Substitutions in an antibody Fv modelled against transmembrane protein 256

The starting design was an antibody Fv set against transmembrane protein 256 from a jawed vertebrate, possibly a single domain of that protein. Residues are numbered sequentially along each chain, not by an antibody scheme. All structures and binding outcomes here were predicted by computer, and none was measured.

Target: MAWLRVGALSGSVAVAAAAYGAHGFRRSDRDDYQKEIFETANRYHILHSLVLLSVPRCRRPGVAGALLSAGMTLFCGPFYYFAVTGDPSLNRAAPVGGTLLILGWAAMAL

Starting design: VH: QVQLVQSGAEVKKPGSSVKVSCKASGGSILYYYISWVRQAPGQGLEWMGSIIAVEGTANYAQKFQGRVTITADESTSTAYMELSSLRSEDTAVYYCARRENSRLGHWGQGTLVTVSS VL: DIQMTQSPSSVSASVGDRVTITCRASQGGHYKINWYQQKPGKAPKLLIYATDKLESGVPSRFSGSGSGTDFTLTISSLQPEDFATYYCQQSDTTPTFGQGTKVEIK

Backbone model:
Amino acid sequence: MAWLRVGALSGSVAVAAAAYGAHGFRRSDRDDYQKEIFETANRYHILHSLVLLSVPRCRRPGVAGALLSAGMTLFCGPFYYFAVTGDPSLNRAAPVGGTLLILGWAAMAL
Amino acid sequence: QVQLVQSGAEVKKPGSSVKVSCKASGGSILYYYISWVRQAPGQGLEWMGSIIAVEGTANYAQKFQGRVTITADESTSTAYMELSSLRSEDTAVYYCARRENSRLGHWGQGTLVTVSS
Amino acid sequence: DIQMTQSPSSVSASVGDRVTITCRASQGGHYKINWYQQKPGKAPKLLIYATDKLESGVPSRFSGSGSGTDFTLTISSLQPEDFATYYCQQSDTTPTFGQGTKVEIK
Repeated sequence: MAWLRVGALSGSVAVAAAAYGAHGFRRSDRDDYQKEIFETANRYHILHSLVLLSVPRCRRPGVAGALLSAGMTLFCGPFYYFAVTGDPSLNRAAPVGGTLLILGWAAMAL
Repeated sequence: QVQLVQSGAEVKKPGSSVKVSCKASGGSILYYYISWVRQAPGQGLEWMGSIIAVEGTANYAQKFQGRVTITADESTSTAYMELSSLRSEDTAVYYCARRENSRLGHWGQGTLVTVSS
Repeated sequence: DIQMTQSPSSVSASVGDRVTITCRASQGGHYKINWYQQKPGKAPKLLIYATDKLESGVPSRFSGSGSGTDFTLTISSLQPEDFATYYCQQSDTTPTFGQGTKVEIK
């Protein structure tokens, strides 16, 4: 139940960010790549919020939930930061985040 | 603070090609567009094209499509612009600039390319 | 492509004068304008970004304004070091420049 609530809240934030991306952020004077990265971060954010809704059904929900949440934070967070600010200094965390997401999906299966 | 250092001046014959380099130090080019802008003697600024190294894709101004090739090597933080089929009208100073947040805040020193018959 | 047209093409002014340069875009939109200064033999230097924001290290006598298709750069009190050519630029991924305005100091 806790992971369902985290996933639902995260999903709500992700949809709000999508609305900002479509209406506010797209019209801003950021580079096209910043806009592209926002959309990528938002897509992963939404998708992994949905995965969190299923975490309570797996054998080890604490492990899977922690890996997916940490992975989502380290993958999406730096890309949102870069998209908004133009500062890529946090982007080197994204590979770590992606690895944690892979491990989190695998943990769902075990 | 990023600095962009370009290759030296060149003298070329019509019909040949030129390749100008632009090396970034003190910063990366991976997540930034590198733009190429030229200026003929006594003339204004003319955008030629841009590249972003992380995607490896370049955009070109219509005027230069087919004659210009822009590439980047992220391992050396260096962008390249090659202009082929040179004409006397291509005599200009060629600048590279790093774009961030939709503005060109860091410029190279410029490379004079002279095309003489 | 959005074309940027500057006016005037040149202006002669005295130190202390207020100088205004205009830039007109061929199409309206929600895009922003950058302004660059170029001195002879030197690379352009960014002065104003996002229409009205002052770049770090640029004196406050420079300001930008405008919306839609009409944009301005203002130098409130012209200094000897402001002798240069000024370019507006539409700030999307295809950075289209105006043709330039030369400011000459009498």

VH made most of the contacts. Its Tyr31, Tyr33, Ile52, Val54 and Glu55 surrounded target Tyr33, with Glu55 also near target Glu36. VH Tyr31 reached on to target Phe82, Pro88 and Asn91, and VH Tyr32 rested on Pro88. In CDR-H3, Arg99 formed a salt bridge with target Asp31, while Asn101 and Ser102 hydrogen-bonded to the target's Asp29–Asp31 loop. VL Lys32 lay against target Asp29. Each design was built on and compared with the best so far, called the reference.

Owing to histidine in place of VH Tyr31 together with asparagine in place of VH Arg99, the predicted complex weakened greatly. The model could not place this Fv reliably. Histidine offers a smaller ring to the patch around target Phe82, and neutral asparagine cannot form a salt bridge with target Asp31, so either could have been responsible.

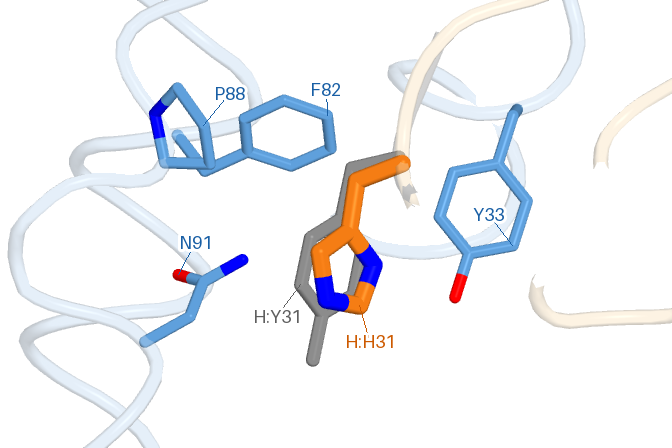
Histidine in place of VH Tyr31, overlaid on the earlier pose, with the old side chain gray, the new one orange and target Tyr33, Phe82, Pro88 and Asn91 blue. Throughout, dashed lines are the polar contacts of just the one model drawn; some don't hold up in repeat predictions, and the text doesn't count them.

Leucine in place of VH Tyr33 and arginine in place of VH Glu100 were assessed together, and the verdict was a predicted loss. The tyrosine had lain against target Asp31 and Tyr33, whereas the glutamate only grazed Asp31. Losing the ring was a plausible cause, but the new pose was too uncertain to tell.

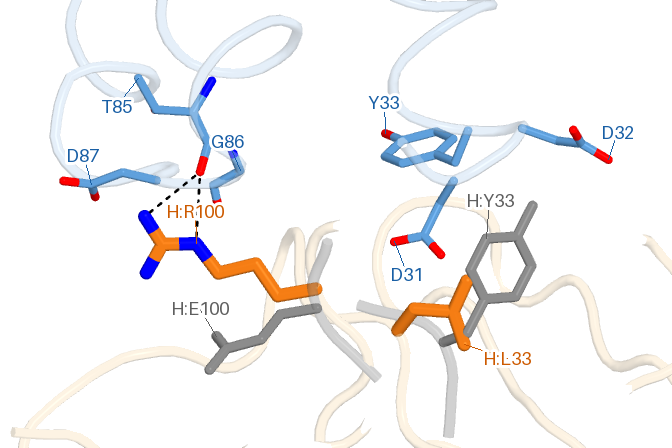
Leucine in place of VH Tyr33 and arginine in place of VH Glu100, with target Asp31, Tyr33 and Gly86.

The design with leucine in place of VH Val54 was a large predicted regression from the reference. Valine had packed against target Tyr33, and with leucine no dependable pose emerged. That one extra carbon and a shifted branch cost so much suggested a close fit to the small side chain.

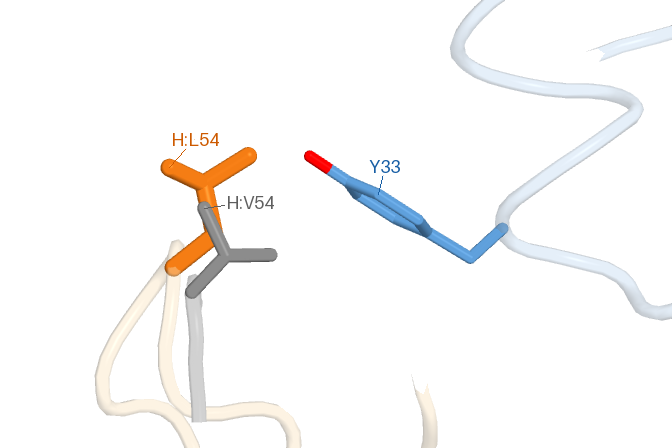
Leucine in place of VH Val54, with target Tyr33.

With methionine in place of VH Tyr31 and valine in place of VH Ile52, the modelled complex weakened sharply. Its arrangement was again unresolved. Both original residues had touched target Tyr33, and trading a ring for a flexible chain while shortening the isoleucine may have left it poorly enclosed.

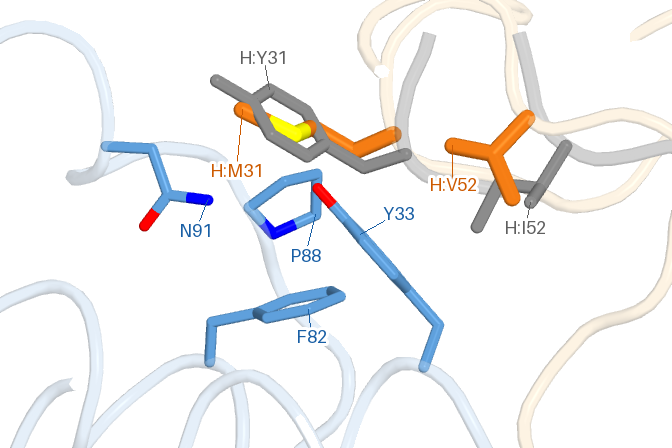
Methionine in place of VH Tyr31 and valine in place of VH Ile52, with target Tyr33, Phe82, Pro88 and Asn91.

For lysine in place of VH Arg99 and phenylalanine in place of VL Lys32, the verdict was a predicted gain. VH Lys99 stayed against target Asp31, though without a salt bridge in this model. Where the VL lysine had met only target Asp29, phenylalanine covered Arg27, Ser28 and Asp29. The broader packing and the removal of a positive charge near Arg27 may have helped, but neither substitution was tested alone. This design became the reference.

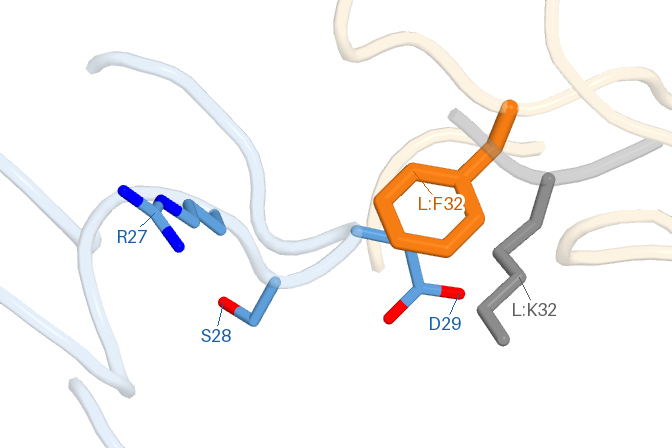
Phenylalanine in place of VL Lys32, with target Arg27, Ser28 and Asp29.

Histidine in place of VH Tyr32 gave a predicted regression from the reference. Tyrosine had rested on target Pro88, while histidine only brushed it and Gly86. Proline stacks well on aromatic faces, and the smaller, more polar ring probably made a poorer platform.

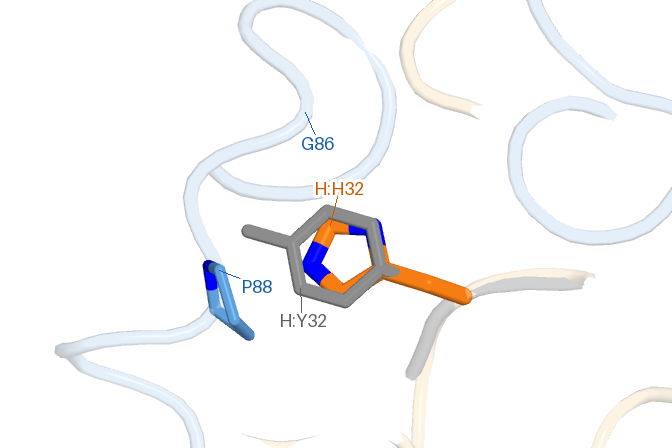
Histidine in place of VH Tyr32, with target Gly86 and Pro88.

Owing to lysine in place of VH Glu55, the predicted complex strengthened. Glutamate had held a negative charge close to target Glu36. Lysine formed a salt bridge with it and kept the packing on target Tyr33, so turning repulsion into attraction was the likely reason. The substitution was carried into the new reference, where VH Lys99 also showed a salt bridge to target Asp31.

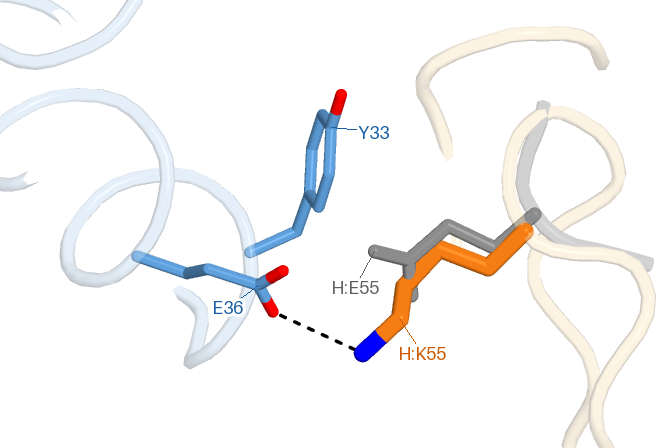
Lysine in place of VH Glu55, with target Tyr33 and Glu36.

Lysine in place of VH Tyr31 and aspartate in place of VH Lys99 came back as a large predicted loss. No trustworthy pose was found. The first put a charge where a ring had packed on target Phe82 and Pro88, and the second set an acid at the position facing target Asp31. Either could have disrupted the interface.

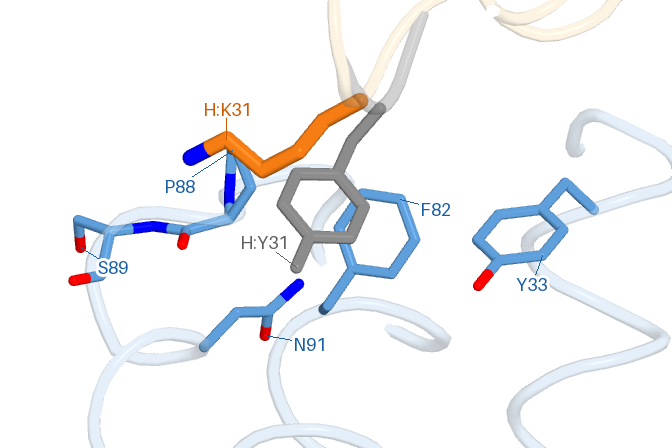
Lysine in place of VH Tyr31, overlaid on the earlier pose, with target Tyr33, Phe82, Pro88 and Asn91.

Aspartate in place of VH Ser102 left predicted binding about level with the reference. Serine had hydrogen-bonded to target Arg30 and Asp31, whereas aspartate packed on target Asp29 and bonded to it backbone to backbone. VH Asn101 gained contact with Arg30, but both its backbone bond and the VH Lys99 salt bridge to Asp31 disappeared. These changes apparently balanced, and the reference stood.

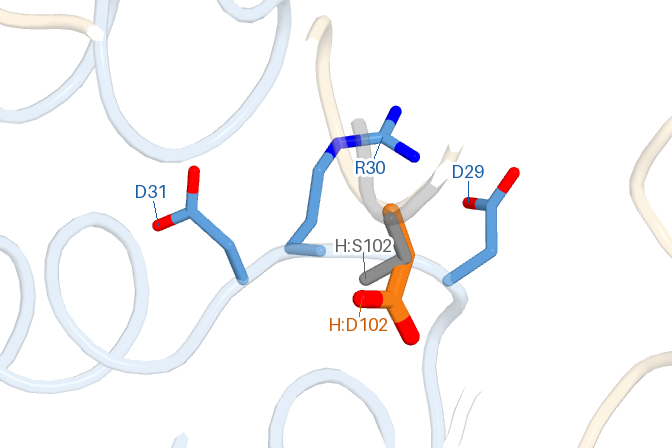
Aspartate in place of VH Ser102, with target Asp29, Arg30 and Asp31.

Owing to proline in place of VH Ile52, the computed complex weakened greatly. Isoleucine had packed on target Tyr33, and the variant could not be positioned with confidence. Proline has less reach and constrains the backbone, which may have distorted CDR-H2.

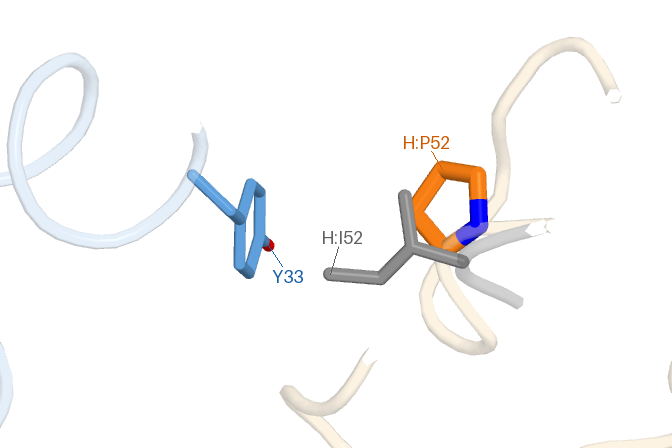
Proline in place of VH Ile52, with target Tyr33.

Leucine in place of VH Ile52 and glycine in place of VH Ser102 together returned a predicted gain. Leucine kept the contact with target Tyr33. Glycine gave up serine's side-chain contacts but retained the backbone hydrogen bond to target Asp31 and added one to the backbone of Asp29. VH Asn101 now packed on target Arg30, and VL Phe32 regained a lapsed contact with Arg27. Glycine may have let the loops settle closer, though its share could not be separated from leucine's. Both entered the reference.

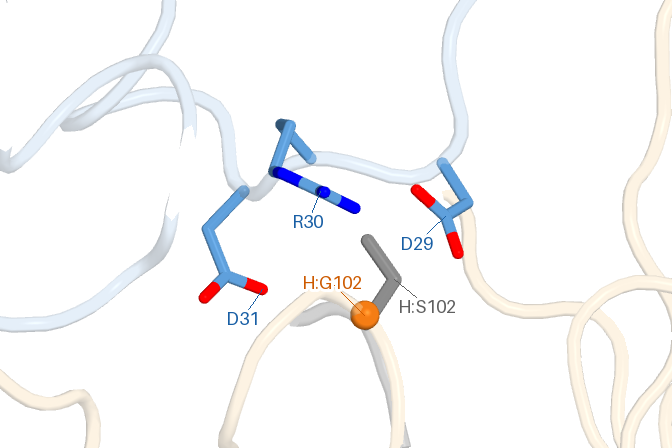
Glycine in place of VH Ser102, with target Asp29, Arg30 and Asp31.

The design with glutamate in place of VH Thr57 and glutamine in place of VH Glu100 was predicted to match the reference, and was not adopted. Position 57 had no stable target contact before or after. Glutamine exchanged a glancing contact with target Asp31 for a hydrogen bond to the backbone of target Gly86, without evident benefit.

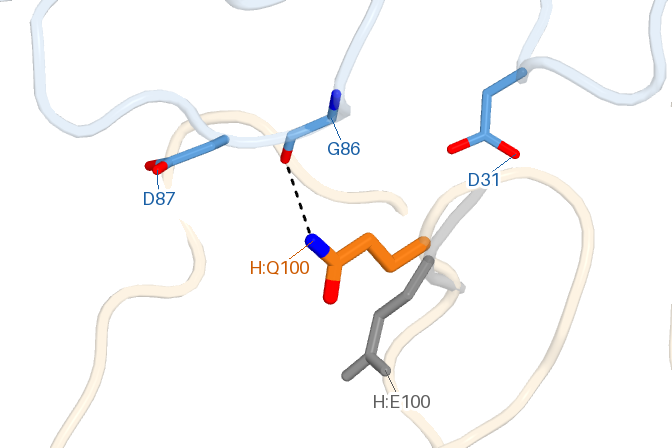
Glutamine in place of VH Glu100, with target Asp31, Gly86 and Asp87.

With phenylalanine in place of VH Tyr31 and tyrosine in place of VH Leu52, the predicted complex became much weaker. Phenylalanine kept the contacts with target Phe82, Pro88 and Asn91, and both new rings touched target Tyr33. However, VH Tyr33 lost its own contact with that residue. Crowding by the bulky ring at 52 was one possible explanation, and the missing hydroxyl at 31 another.

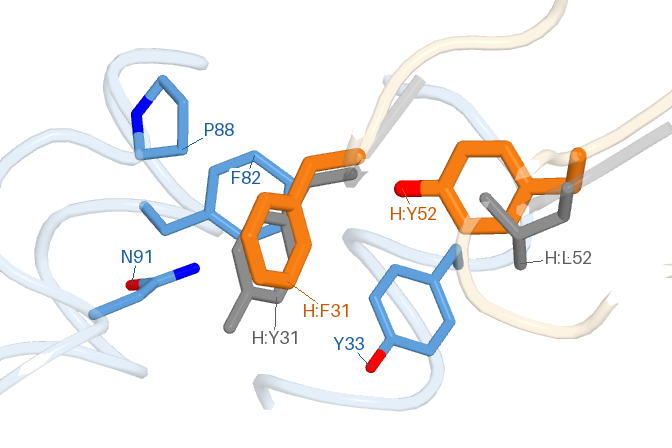
Phenylalanine in place of VH Tyr31 and tyrosine in place of VH Leu52, with target Tyr33, Phe82, Pro88 and Asn91.

For arginine in place of VH Lys55 and methionine in place of VH Asn101, the verdict was a large predicted loss. Arginine preserved the packing on target Tyr33 and the salt bridge to Glu36. Methionine lay against target Arg30, Thr85 and Gly86 but made none of asparagine's hydrogen bonds to Asp31, Gln34 and the Thr85 backbone. That lost network was the likelier cause, although the substitutions were not separated.

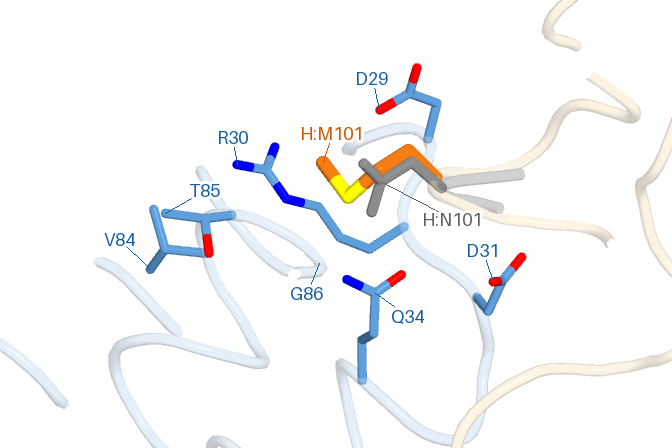
Methionine in place of VH Asn101, with target Arg30, Asp31, Gln34, Thr85 and Gly86.

Threonine in place of VH Ala58 with glutamine in place of VH Glu100 brought no real change in predicted binding, and the reference stayed. Neither residue at 58 engaged the target consistently. Glutamine again bonded to the target Gly86 backbone, perhaps gaining little over the bonds both groups could make with water.

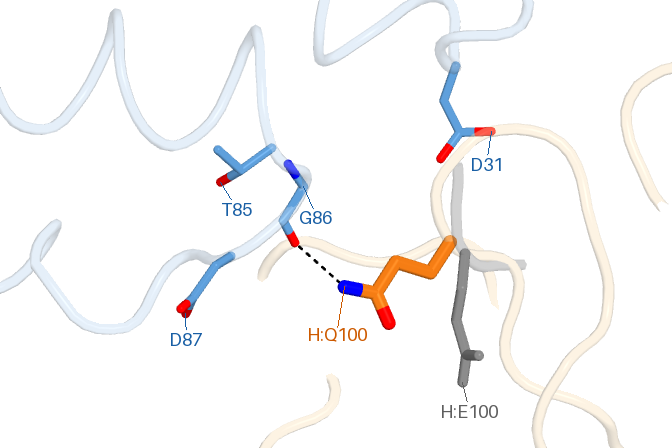
Glutamine in place of VH Glu100, with target Asp31, Thr85, Gly86 and Asp87.

With serine in place of VH Leu30 and glutamine in place of VH Glu100, the modelled complex held about as before. Position 30 made no lasting target contact either way, and the Gly86 bond recurred. The VH Lys99 salt bridge dropped out, as did the contacts of VL Phe32 with target Arg27 and VL Ala50 with target Asp29. The contacts did not explain why this cost so little. Neither substitution was kept.

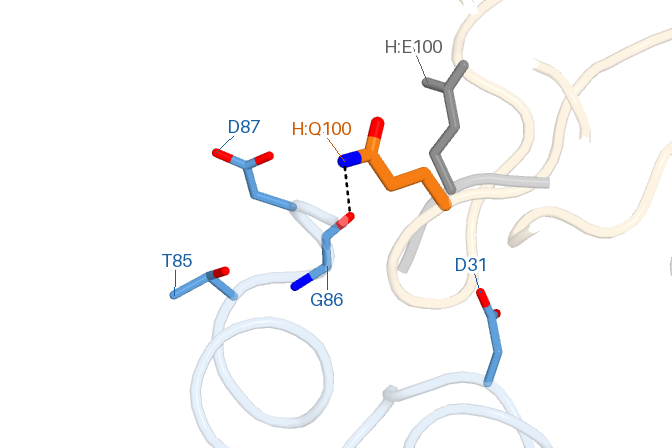
Glutamine in place of VH Glu100, shown beside target Asp31, Thr85, Gly86 and Asp87.

The best design overall carried VH Leu52, Lys55, Lys99 and Gly102 with VL Phe32. It was predicted to bind far better than the starting design, and its interface was modelled with confidence.

Final design: VH: QVQLVQSGAEVKKPGSSVKVSCKASGGSILYYYISWVRQAPGQGLEWMGSILAVKGTANYAQKFQGRVTITADESTSTAYMELSSLRSEDTAVYYCARKENGRLGHWGQGTLVTVSS VL: DIQMTQSPSSVSASVGDRVTITCRASQGGHYFINWYQQKPGKAPKLLIYATDKLESGVPSRFSGSGSGTDFTLTISSLQPEDFATYYCQQSDTTPTFGQGTKVEIK

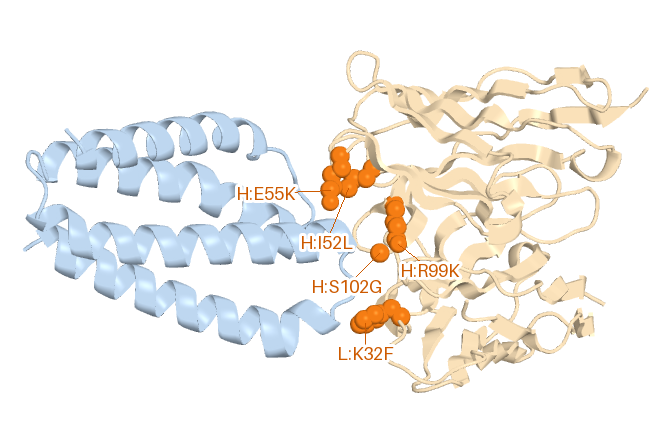
The whole final complex, with the target pale blue, the binder pale orange and the side chains that differ from the start as orange spheres.

For this target, the predictions favored closely fitted packing around its helical Tyr33, supplied by VH Tyr33, leucine or isoleucine at VH 52, and valine at VH 54. They favored tyrosines at VH 31 and 32 over the target's Pro88, although VH Tyr31 was only ever replaced alongside another substitution. The target's acids were best met by positive charges, with lysine at VH 55 for Glu36 and at VH 99 for Asp31. Along the target's Arg27–Asp31 stretch, the preferred design combined a ring at VL 32, hydrogen bonding from VH Asn101 and backbone bonds from VH Gly102.

The clearest things to avoid were leucine at VH 54, proline at VH 52, histidine at VH 32 and an acid facing target Glu36. Paired substitutions also cautioned against a bulky ring at VH 52, a neutral or acidic residue at VH 99 and a nonpolar one at VH 101. The changes tried at VH 30, 57 and 58, each with glutamine at VH 100, made little predicted difference.